Biochemist: The target is VOC domain-containing protein, from Chloroflexota, and the binder is a minibinder of 94 residues.
Target sequence: MSEENQIVHIELAAANLEAAGKFYSDLFGWKVEQLPAMNYATFESPEGLGGGFAKIDGQMYKPGTVMAYIFTSDLEGKLKSITAAGGKVVLPRQEIPQMGWFALFTDPSGTTVGLFTDKAPM
Starting binder sequence, the first baseline: SADKYLGPMYALFKRRVRKIARENKDKPLSKENEKYLKEVLKLFAYVGLTDESAIKQIAIVAKLLEKNSEESKKEAKKVIKELKKRKKELEKKQ

Co-folded model of the target and the binder:
């Protein structure tokens, strides 16, 4: 409820996750954890929003990609509302084993944004 | 498929655990937070099968649960025991 409609995660695309982590930790004091087996890194800003560095893959993660994830308690309902408002679903609801669900949509300008929930679908 | 998105979820839940720990430093966990942390522990244990960096997060969550009740302590130990068993099985296949 308190997270409803908030941005809860930001991803920055990076070619080299270790180098990206060092860049932001040295310059901005971000706390960075490397997850080499998952090809990902996580970060937390000092008192603000956290996120991750996602490896550039030429698909959703291209040079310059910044992807925001918005929390919703009703993922399917929000996707219907997004479609009615001129957005487009580009990755339908995906399950992360027993923990959560996400989807990707594009807004009317073509910007890709993620949705996340930890509420099971009804 | 969904495994490639474990990074974002791990990062999100890690931040939520830190918030819960800070807000409940000197008081017991609510039933909602206790239930939530039990599920997060399972996610972190799953990540820990492939990335040992998650072990620190597993320990943090387990400590919070162990402080809260004997039932939560038993469940946390069960999850950690299963993780160790699964890791040992994976090492034998290598």
């Amino acid at each position: 409820m308190s997270e409803e409609n908030q941005i809860v995660h930001i991803e920055l695309a990076a070619a080299n996750l270790e180098a990206a982590g060092k860049f932001y930790s040295d310059l901005f004091g971000w706390k960075v954890e490397q997850l080499p087996a998952m090809n990902y890194a996580t970060f937390e800003s000092p008192e603000g929003l956290g996120g991750g560095f996602a490896k550039i893959d030429g698909q959703m993660y291209k040079p310059g990609t910044v992807m925001a994830y918005i929390f919703t308690s009703d993922l399917e309902g929000k996707l219907k509302s997004i479609t009615a408002a001129g957005g487009k679903v580009v990755l339908p609801r995906q399950e992360i084993p027993q923990m959560g669900w996400f989807a990707l949509f594009t807004d009317p300008s073509g910007t890709t944004v993620g949705l996340f929930t930890d509420k099971a679908p009804m | 498929s969904a495994d490639k998105y474990l990074g974002p979820m791990y990062a999100l839940f890690k931040r939520r655990v830190r918030k819960i720990a800070r807000e409940n430093k000197d008081k017991p966990l609510s039933k909602e937070n206790e239930k939530y942390l039990k599920e997060v522990l399972k996610l972190f244990a799953y990540v820990g099968l492939t990335d040992e960096s998650a072990i620190k997060q597993i320990a943090i969550v387990a400590k919070l649960l162990e402080k809260n009740s004997e039932e939560s302590k038993k469940e946390a130990k069960k999850v950690i025991k299963e993780l160790k068993k699964r890791k040992k099985e994976l090492e034998k296949k290598q």
The binding effects discussed here are plausible, but they are computed, as are the structures, and none has been measured. The first step combines p.Ala11Gly/Leu43Ala/Ser53Phe, one mutation in each of the binder's three helices. What happens?

Structural biologist: The variant scores below the baseline, which stays. In the baseline, binder Ala11 touches target Thr42, Leu43 rests against target Met99, and Ser53 sits at the edge near target Glu33. The variant has no reliable modelled placement, so its new contacts can't be read. Trimming Ala11 and Leu43 probably costs nonpolar contact, but the three effects can't be separated.

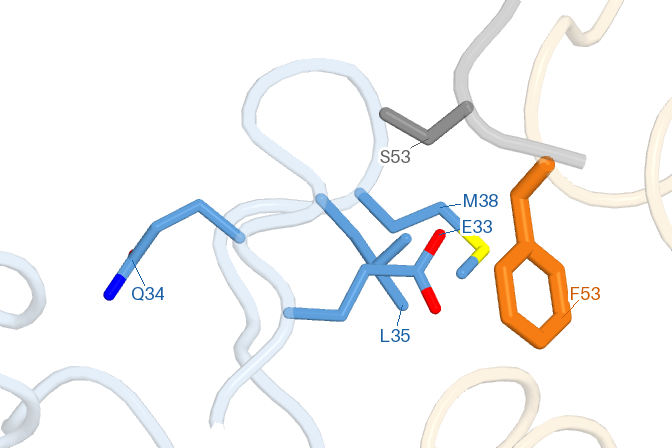
Close-up of p.Ser53Phe near target Glu33, Gln34, Leu35 and Met38, with the old side chain gray, the new one orange and the target's residues blue. Here and below, any dashes link polar atoms that lie close in one sampled model; some don't hold up in repeat predictions, and the text doesn't count them.

Biochemist: Next is p.Lys14Leu/Arg15Tyr/Glu39Gln. The first two are on helix 1, the third on helix 2.

Structural biologist: Predicted affinity falls, and the baseline is kept. Binder Lys14 forms a salt bridge with target Glu33, while the Arg15 side chain hydrogen-bonds to the backbone of target Val8 and to His9. Glu39 lies against target Met99. The new pose is too uncertain to interpret, but leucine can't replace lysine's charge opposite Glu33, a likely part of the loss.

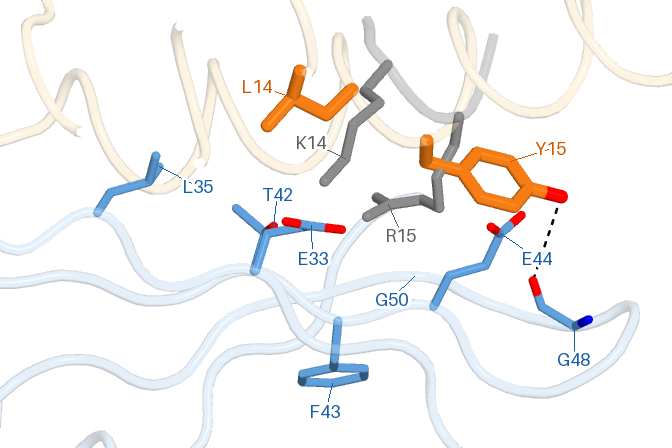
Close-up of p.Lys14Leu and p.Arg15Tyr beside target Glu33, Leu35, Thr42, Phe43, Glu44, Gly48 and Gly50.

Biochemist: What about p.Ala2Asp/Tyr10Arg/Asp51Met, which spans the N-terminal loop, helix 1 and the loop before helix 3?

Structural biologist: It scores far below the baseline, so nothing carries forward. Binder Tyr10 hydrogen-bonds to target Glu33 and covers Leu35; Asp51 hydrogen-bonds to the backbone of target Ala37. Ala2 is only near Ile96. The model can't place the variant confidently. Arginine could in principle pair with Glu33, so charge alone doesn't explain the result; losing Tyr10's aromatic ring may matter.

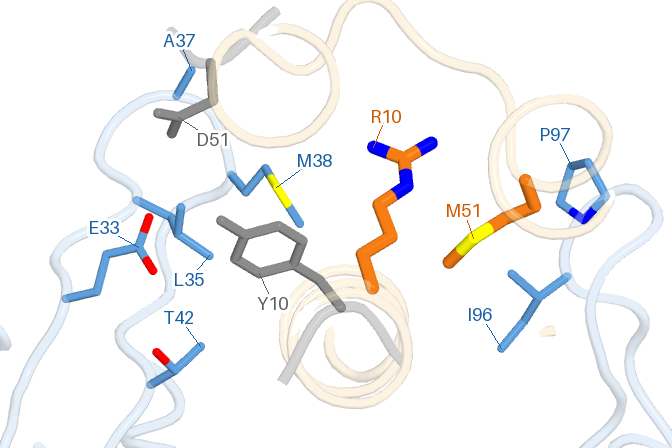
Close-up of p.Tyr10Arg and p.Asp51Met, laid onto the earlier design's pose, with target Glu33, Leu35, Ala37, Met38, Thr42, Ile96 and Pro97.

Biochemist: Now p.Met9Leu/Leu12Ile on helix 1, with p.Asn68Gln on helix 3.

Structural biologist: This one scores above the baseline and replaces it. Binder Leu9 keeps Met9's contacts with target Ile96 and Phe116 and adds Gly100. Ile12 keeps Phe116 but exchanges Val8 for His9. Residue 68 has no steady target contact before or after. A plausible reason is that the branched side chains fit this nonpolar patch well, though the mutations aren't tested singly.

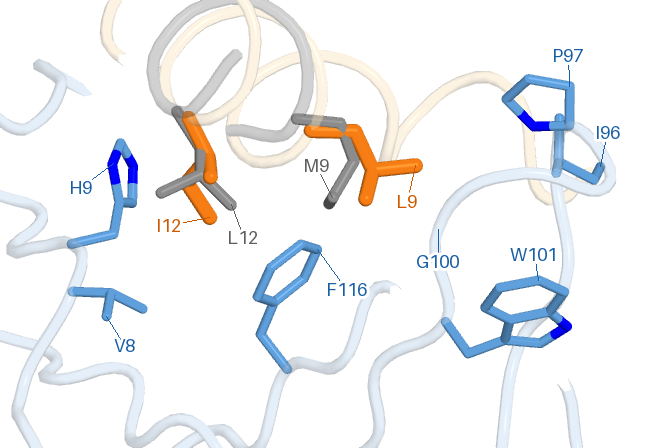
Close-up of p.Met9Leu and p.Leu12Ile among target Val8, His9, Ile96, Pro97, Gly100, Trp101 and Phe116.

Biochemist: From that new baseline, consider p.Arg15Met/Arg16Lys/Arg18Trp, all on helix 1.

Structural biologist: Predicted affinity falls, and the baseline is unchanged. Met15 still lies against target Glu44 and Gly50 but loses the side-chain hydrogen bond to the Val8 backbone. Lys16 keeps Arg16's salt bridges with target Glu3 and Asp118. Trp18 loses the salt bridge with target Glu44 and finds no steady partner. The lost polar and charged contacts at 15 and 18 probably contribute.

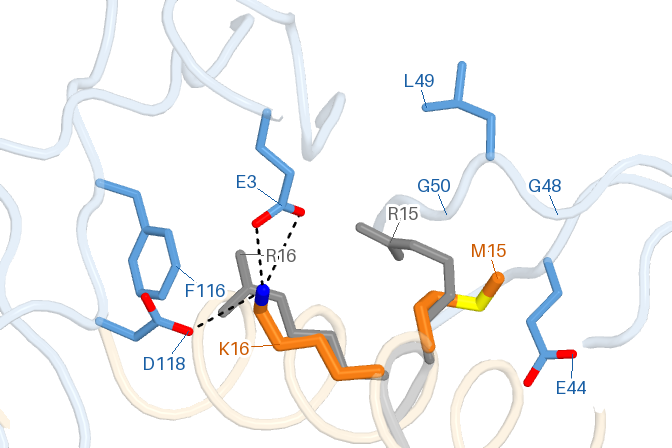
Close-up of p.Arg15Met and p.Arg16Lys with target Glu3, Glu44, Gly48, Leu49, Gly50, Phe116 and Asp118.

Biochemist: Then p.Leu9Lys/Arg15Glu, still on helix 1, plus p.Leu43Trp on helix 2.

Structural biologist: The variant scores far below the baseline and is dropped. Binder Leu9 sits against target Ile96, Gly100 and Phe116, and Arg15 lies close to target Glu44; Leu43 has no steady contact in this baseline. No dependable pose emerges. Lysine is a poor match for a nonpolar patch, and glutamate at 15 would put like charges together, so either could hurt.

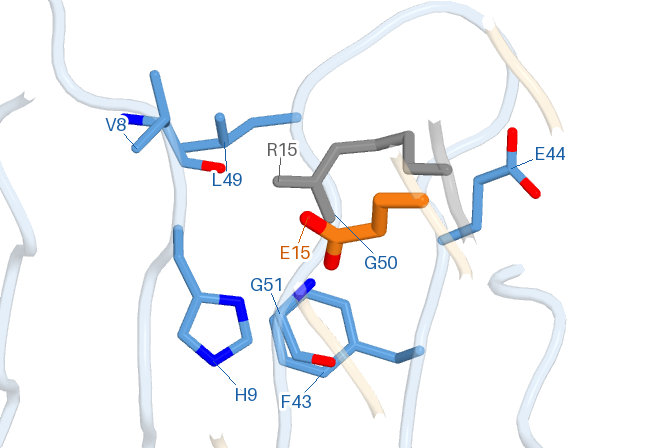
Close-up of p.Arg15Glu near target Val8, His9, Phe43, Glu44, Leu49, Gly50 and Gly51.

Biochemist: How does p.Leu43Ile/Tyr46Arg/Asp51His do? Two changes are on helix 2 and one is in the following loop.

Structural biologist: Predicted affinity falls sharply, and the baseline holds, even though contacts appear. Ile43 reaches target Gln98 and Met99, and Arg46 hydrogen-bonds to Gln98. His51, however, loses Asp51's hydrogen bonds to the backbone of target Ala37 and Met38, and the unchanged Tyr10 loses its hydrogen bond to target Glu33. Those polar losses may outweigh the gains.

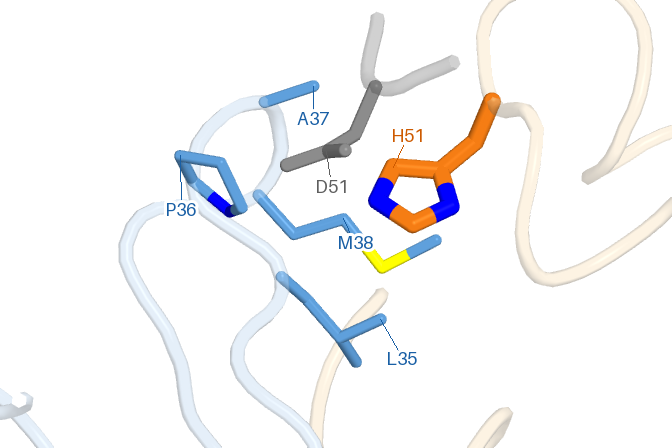
Close-up of p.Asp51His beside target Leu35, Pro36, Ala37 and Met38.

Biochemist: Next, p.Leu9Met/Arg16His on helix 1 and p.Ser53Glu on helix 3.

Structural biologist: It scores far below the baseline, which remains. Met9 leaves target Ile96, Gly100 and Phe116 for Phe102. His16 gives up the salt bridges with target Glu3 and Asp118, keeping a hydrogen bond to Glu3 and touching Met1. Glu53 comes near target Glu33, where like charges should repel, one likely cost among several.

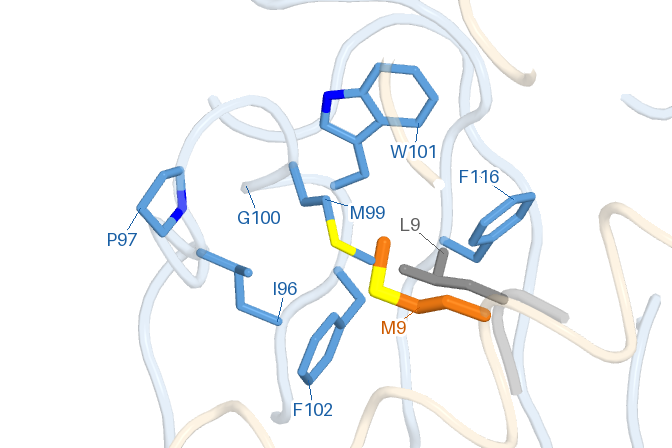
Close-up of p.Leu9Met with target Ile96, Pro97, Met99, Gly100, Trp101, Phe102 and Phe116.

Biochemist: Now p.Pro8Met/Phe13Gln on helix 1 and p.Glu39Leu on helix 2.

Structural biologist: The variant scores above the baseline and takes its place. Met8 touches target His9, Tyr69 and Phe102, where Pro8 met Tyr40 and Tyr69. Gln13 trades contacts with target Met99 and Phe116 for a hydrogen bond to Asp118. Leu39 still meets Met99, and a nonpolar side chain plausibly suits that neighbor better than glutamate. Unchanged Lys4 also gains a salt bridge with target Glu11, so credit remains shared.

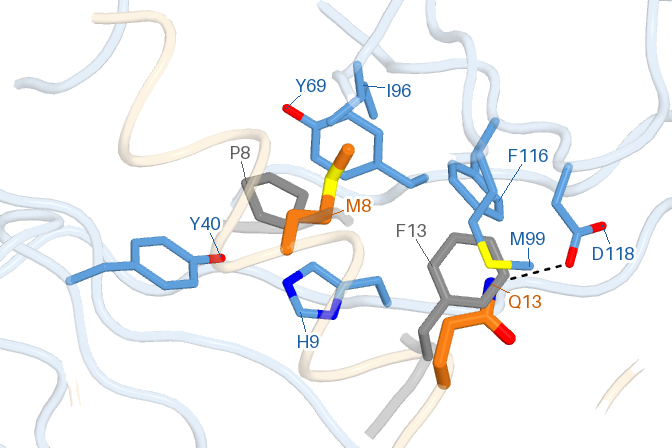
Close-up of p.Pro8Met and p.Phe13Gln with target His9, Tyr40, Tyr69, Ile96, Met99, Phe116 and Asp118.

Biochemist: Against this baseline, what does p.Asp3Leu/Lys4Phe/Met8Ile do at the binder's N-terminal end?

Structural biologist: Predicted affinity falls, and the baseline stays. Leu3 makes firmer contact with target Met38. Phe4 still touches target Tyr40 and Tyr61 but loses Lys4's salt bridge with Glu11 and its hydrogen bonds to Tyr61 and Tyr69. Ile8 keeps His9 and Tyr69, loses Phe102 and meets Glu11. Losing the charge pair at position 4 is a reasonable partial explanation.

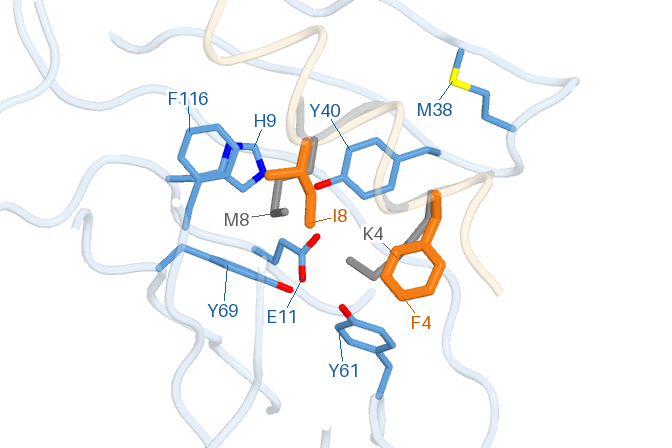
Close-up of p.Lys4Phe and p.Met8Ile among target His9, Glu11, Met38, Tyr40, Tyr61, Tyr69 and Phe116.

Biochemist: Consider p.Arg16Glu on helix 1 with p.Asn33Gln/Thr50Tyr on helix 2.

Structural biologist: It scores above the baseline and becomes the new one. Glu16 loses both salt bridges, to target Glu3 and Asp118, but its side chain hydrogen-bonds to the backbone of target Met1. Residue 33 has no steady target contact either way, and Tyr50 only grazes target Ala37 and Met38. These contacts don't clearly explain the gain.

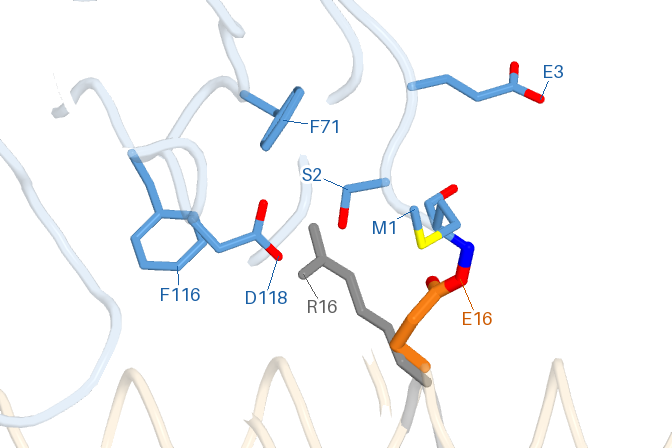
Close-up of p.Arg16Glu near target Met1, Ser2, Glu3, Phe71, Phe116 and Asp118.

Biochemist: What follows from p.Leu6Tyr/Tyr10Trp on helix 1 and p.Leu39Tyr on helix 2?

Structural biologist: Predicted affinity drops a long way, so the baseline is retained. Tyr6 moves from target Met38 to Ile96 and Met99, Trp10 leaves Leu35 for Met99, and Tyr39 leaves Met99 for the fringe near Asp118. Lys4 also loses its salt bridge with target Glu11. The larger aromatic side chains probably disturb the existing fit.

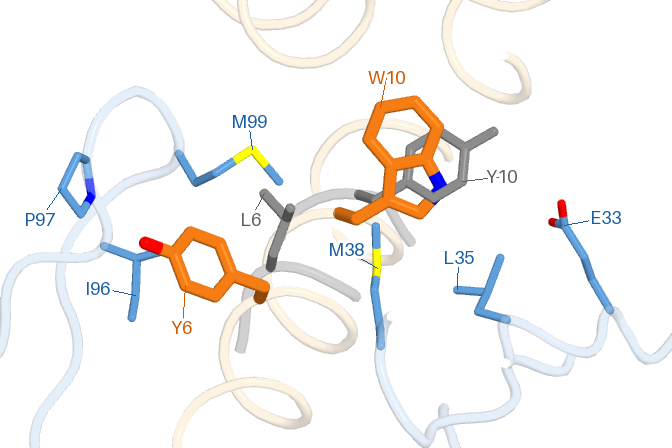
Close-up of p.Leu6Tyr and p.Tyr10Trp with target Glu33, Leu35, Met38, Ile96, Pro97 and Met99.

Biochemist: Next comes p.Lys14Arg/Glu16Trp on helix 1 with p.Val47Tyr on helix 2.

Structural biologist: The variant scores far below the baseline and isn't kept. Arg14 preserves the salt bridge with target Glu33 and adds a hydrogen bond to Thr42. Trp16 swaps Met1 for target Glu3, Phe71 and Phe116, while Tyr47 reaches Ile96 and Met99. The whole binder shifts, and Lys4 loses target Glu11. Bulk at 16 and 47 may drive that shift.

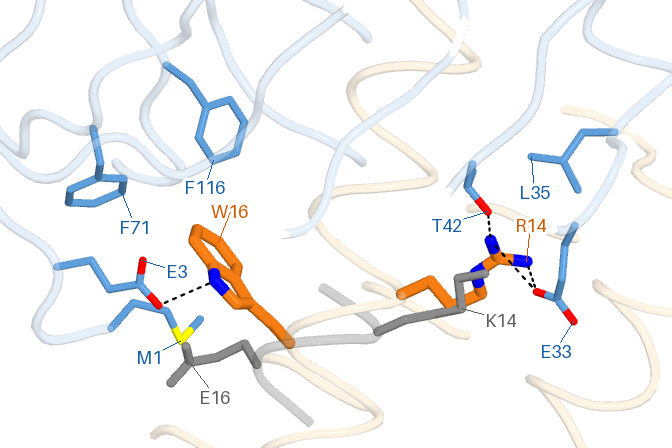
Close-up of p.Lys14Arg and p.Glu16Trp with target Met1, Glu3, Glu33, Leu35, Thr42, Phe71 and Phe116.

Biochemist: How about three methionines, p.Ala2Met/Asp3Met in the N-terminal loop and p.Ile12Met on helix 1?

Structural biologist: It scores below the baseline, which stands. Met2 gains target Pro97 and Met3 gains Met38, but Met12 keeps His9 and Phe116 while losing Val8. Gln13 also loses its hydrogen bond to target Asp118. Extra nonpolar contact at the loop doesn't compensate, perhaps because flexible methionine fits less well than isoleucine at 12.

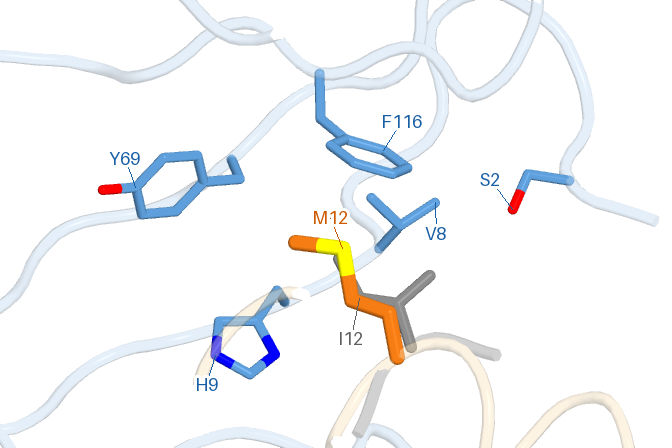
Close-up of p.Ile12Met beside target Ser2, Val8, His9, Tyr69 and Phe116.

Biochemist: Then p.Tyr10Val/Ile12Phe/Glu16Tyr, all on helix 1.

Structural biologist: Predicted affinity falls heavily, and the baseline persists. Before the change, Tyr10 covers target Leu35, Ile12 touches Val8, His9 and Phe116, and the Glu16 side chain hydrogen-bonds to the Met1 backbone. The altered binder can't be positioned with confidence. Changed size at all three sites is a likely problem, but no single mutation can be blamed.

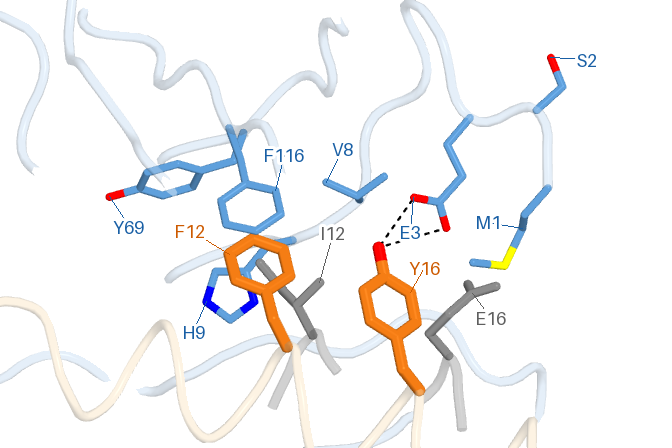
Close-up of p.Ile12Phe and p.Glu16Tyr with target Met1, Ser2, Glu3, Val8, His9, Tyr69 and Phe116.

Biochemist: And p.Met8Gln/Ile12Met on helix 1 with p.Tyr50Gly on helix 2?

Structural biologist: This scores far below the baseline, which is again unchanged. Met8 lies against target His9, Tyr40 and Tyr69, Ile12 against Val8, His9 and Phe116, and Tyr50 makes only slight contact. The model offers no firm pose for the variant. Polar glutamine probably suits Met8's surroundings less well, though the other changes may contribute.

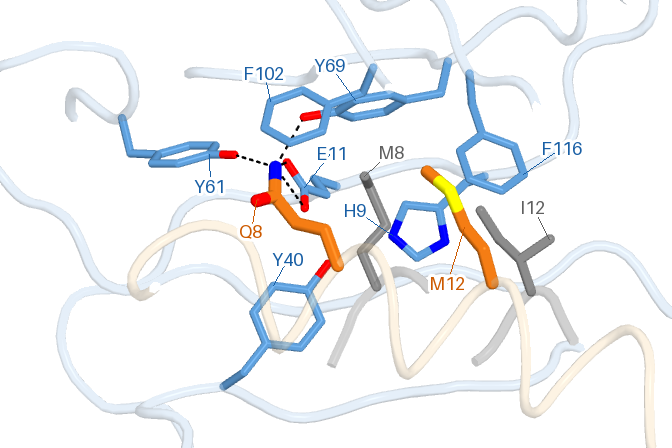
Close-up of p.Met8Gln and p.Ile12Met among target His9, Glu11, Tyr40, Tyr61, Tyr69, Phe102 and Phe116.

Biochemist: Which design is best overall, and what does it teach about this target?

Structural biologist: The best is the baseline set by p.Arg16Glu/Asn33Gln/Thr50Tyr, which also carries p.Met9Leu/Leu12Ile/Asn68Gln and p.Pro8Met/Phe13Gln/Glu39Leu. It scores far above the starting design.
Best binder sequence: SADKYLGMLYAIQKREVRKIARENKDKPLSKEQEKYLKLVLKLFAYVGLYDESAIKQIAIVAKLLEKQSEESKKEAKKVIKELKKRKKELEKKQ

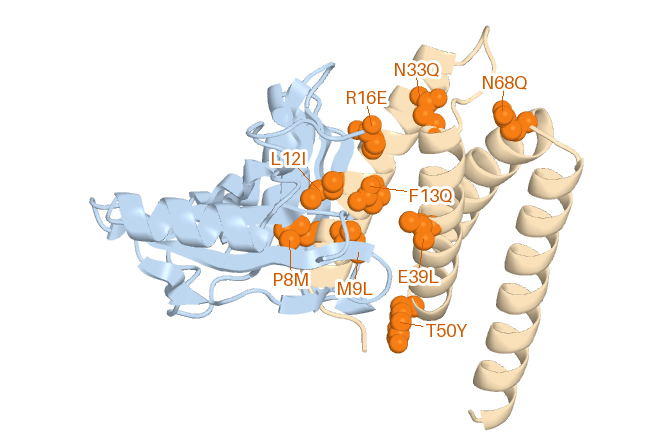
The whole final complex, with the target pale blue, the binder pale orange and the side chains that differ from the start shown as orange spheres.

Biochemist: So what should a binder offer this target?

Structural biologist: The predictions favor a helix 1 with a nonpolar core and charged or polar flanks. Met8, Leu9 and Ile12 meet target His9, Tyr40, Tyr69, Ile96 and Phe116; the polar or charged substitutes tried at 8 and 9 lose, as do methionine and phenylalanine at 12. On helix 2, Leu39 and Leu43 supply nonpolar contact with target Met99.

Around that core, the predictions favor keeping Lys4 opposite target Glu11, Lys14 opposite Glu33 and Arg18 opposite Glu44, with Arg15 bonding to the Val8 backbone. Tyr10 is also worth keeping, since arginine, tryptophan and valine all appear in losing combinations. Position 16 is less intuitive: glutamate is in the best design, while lysine, histidine, tryptophan and tyrosine belong to variants that lose.

What to avoid is added negative charge near target Glu33, as with Ser53Glu, and bulky aromatics forced into helix 1. Asp51 is a caution: it lies near Glu33 in the best design, yet both replacements tried there score far lower. Because mutations are nearly always combined, these are leads to test singly, not settled rules.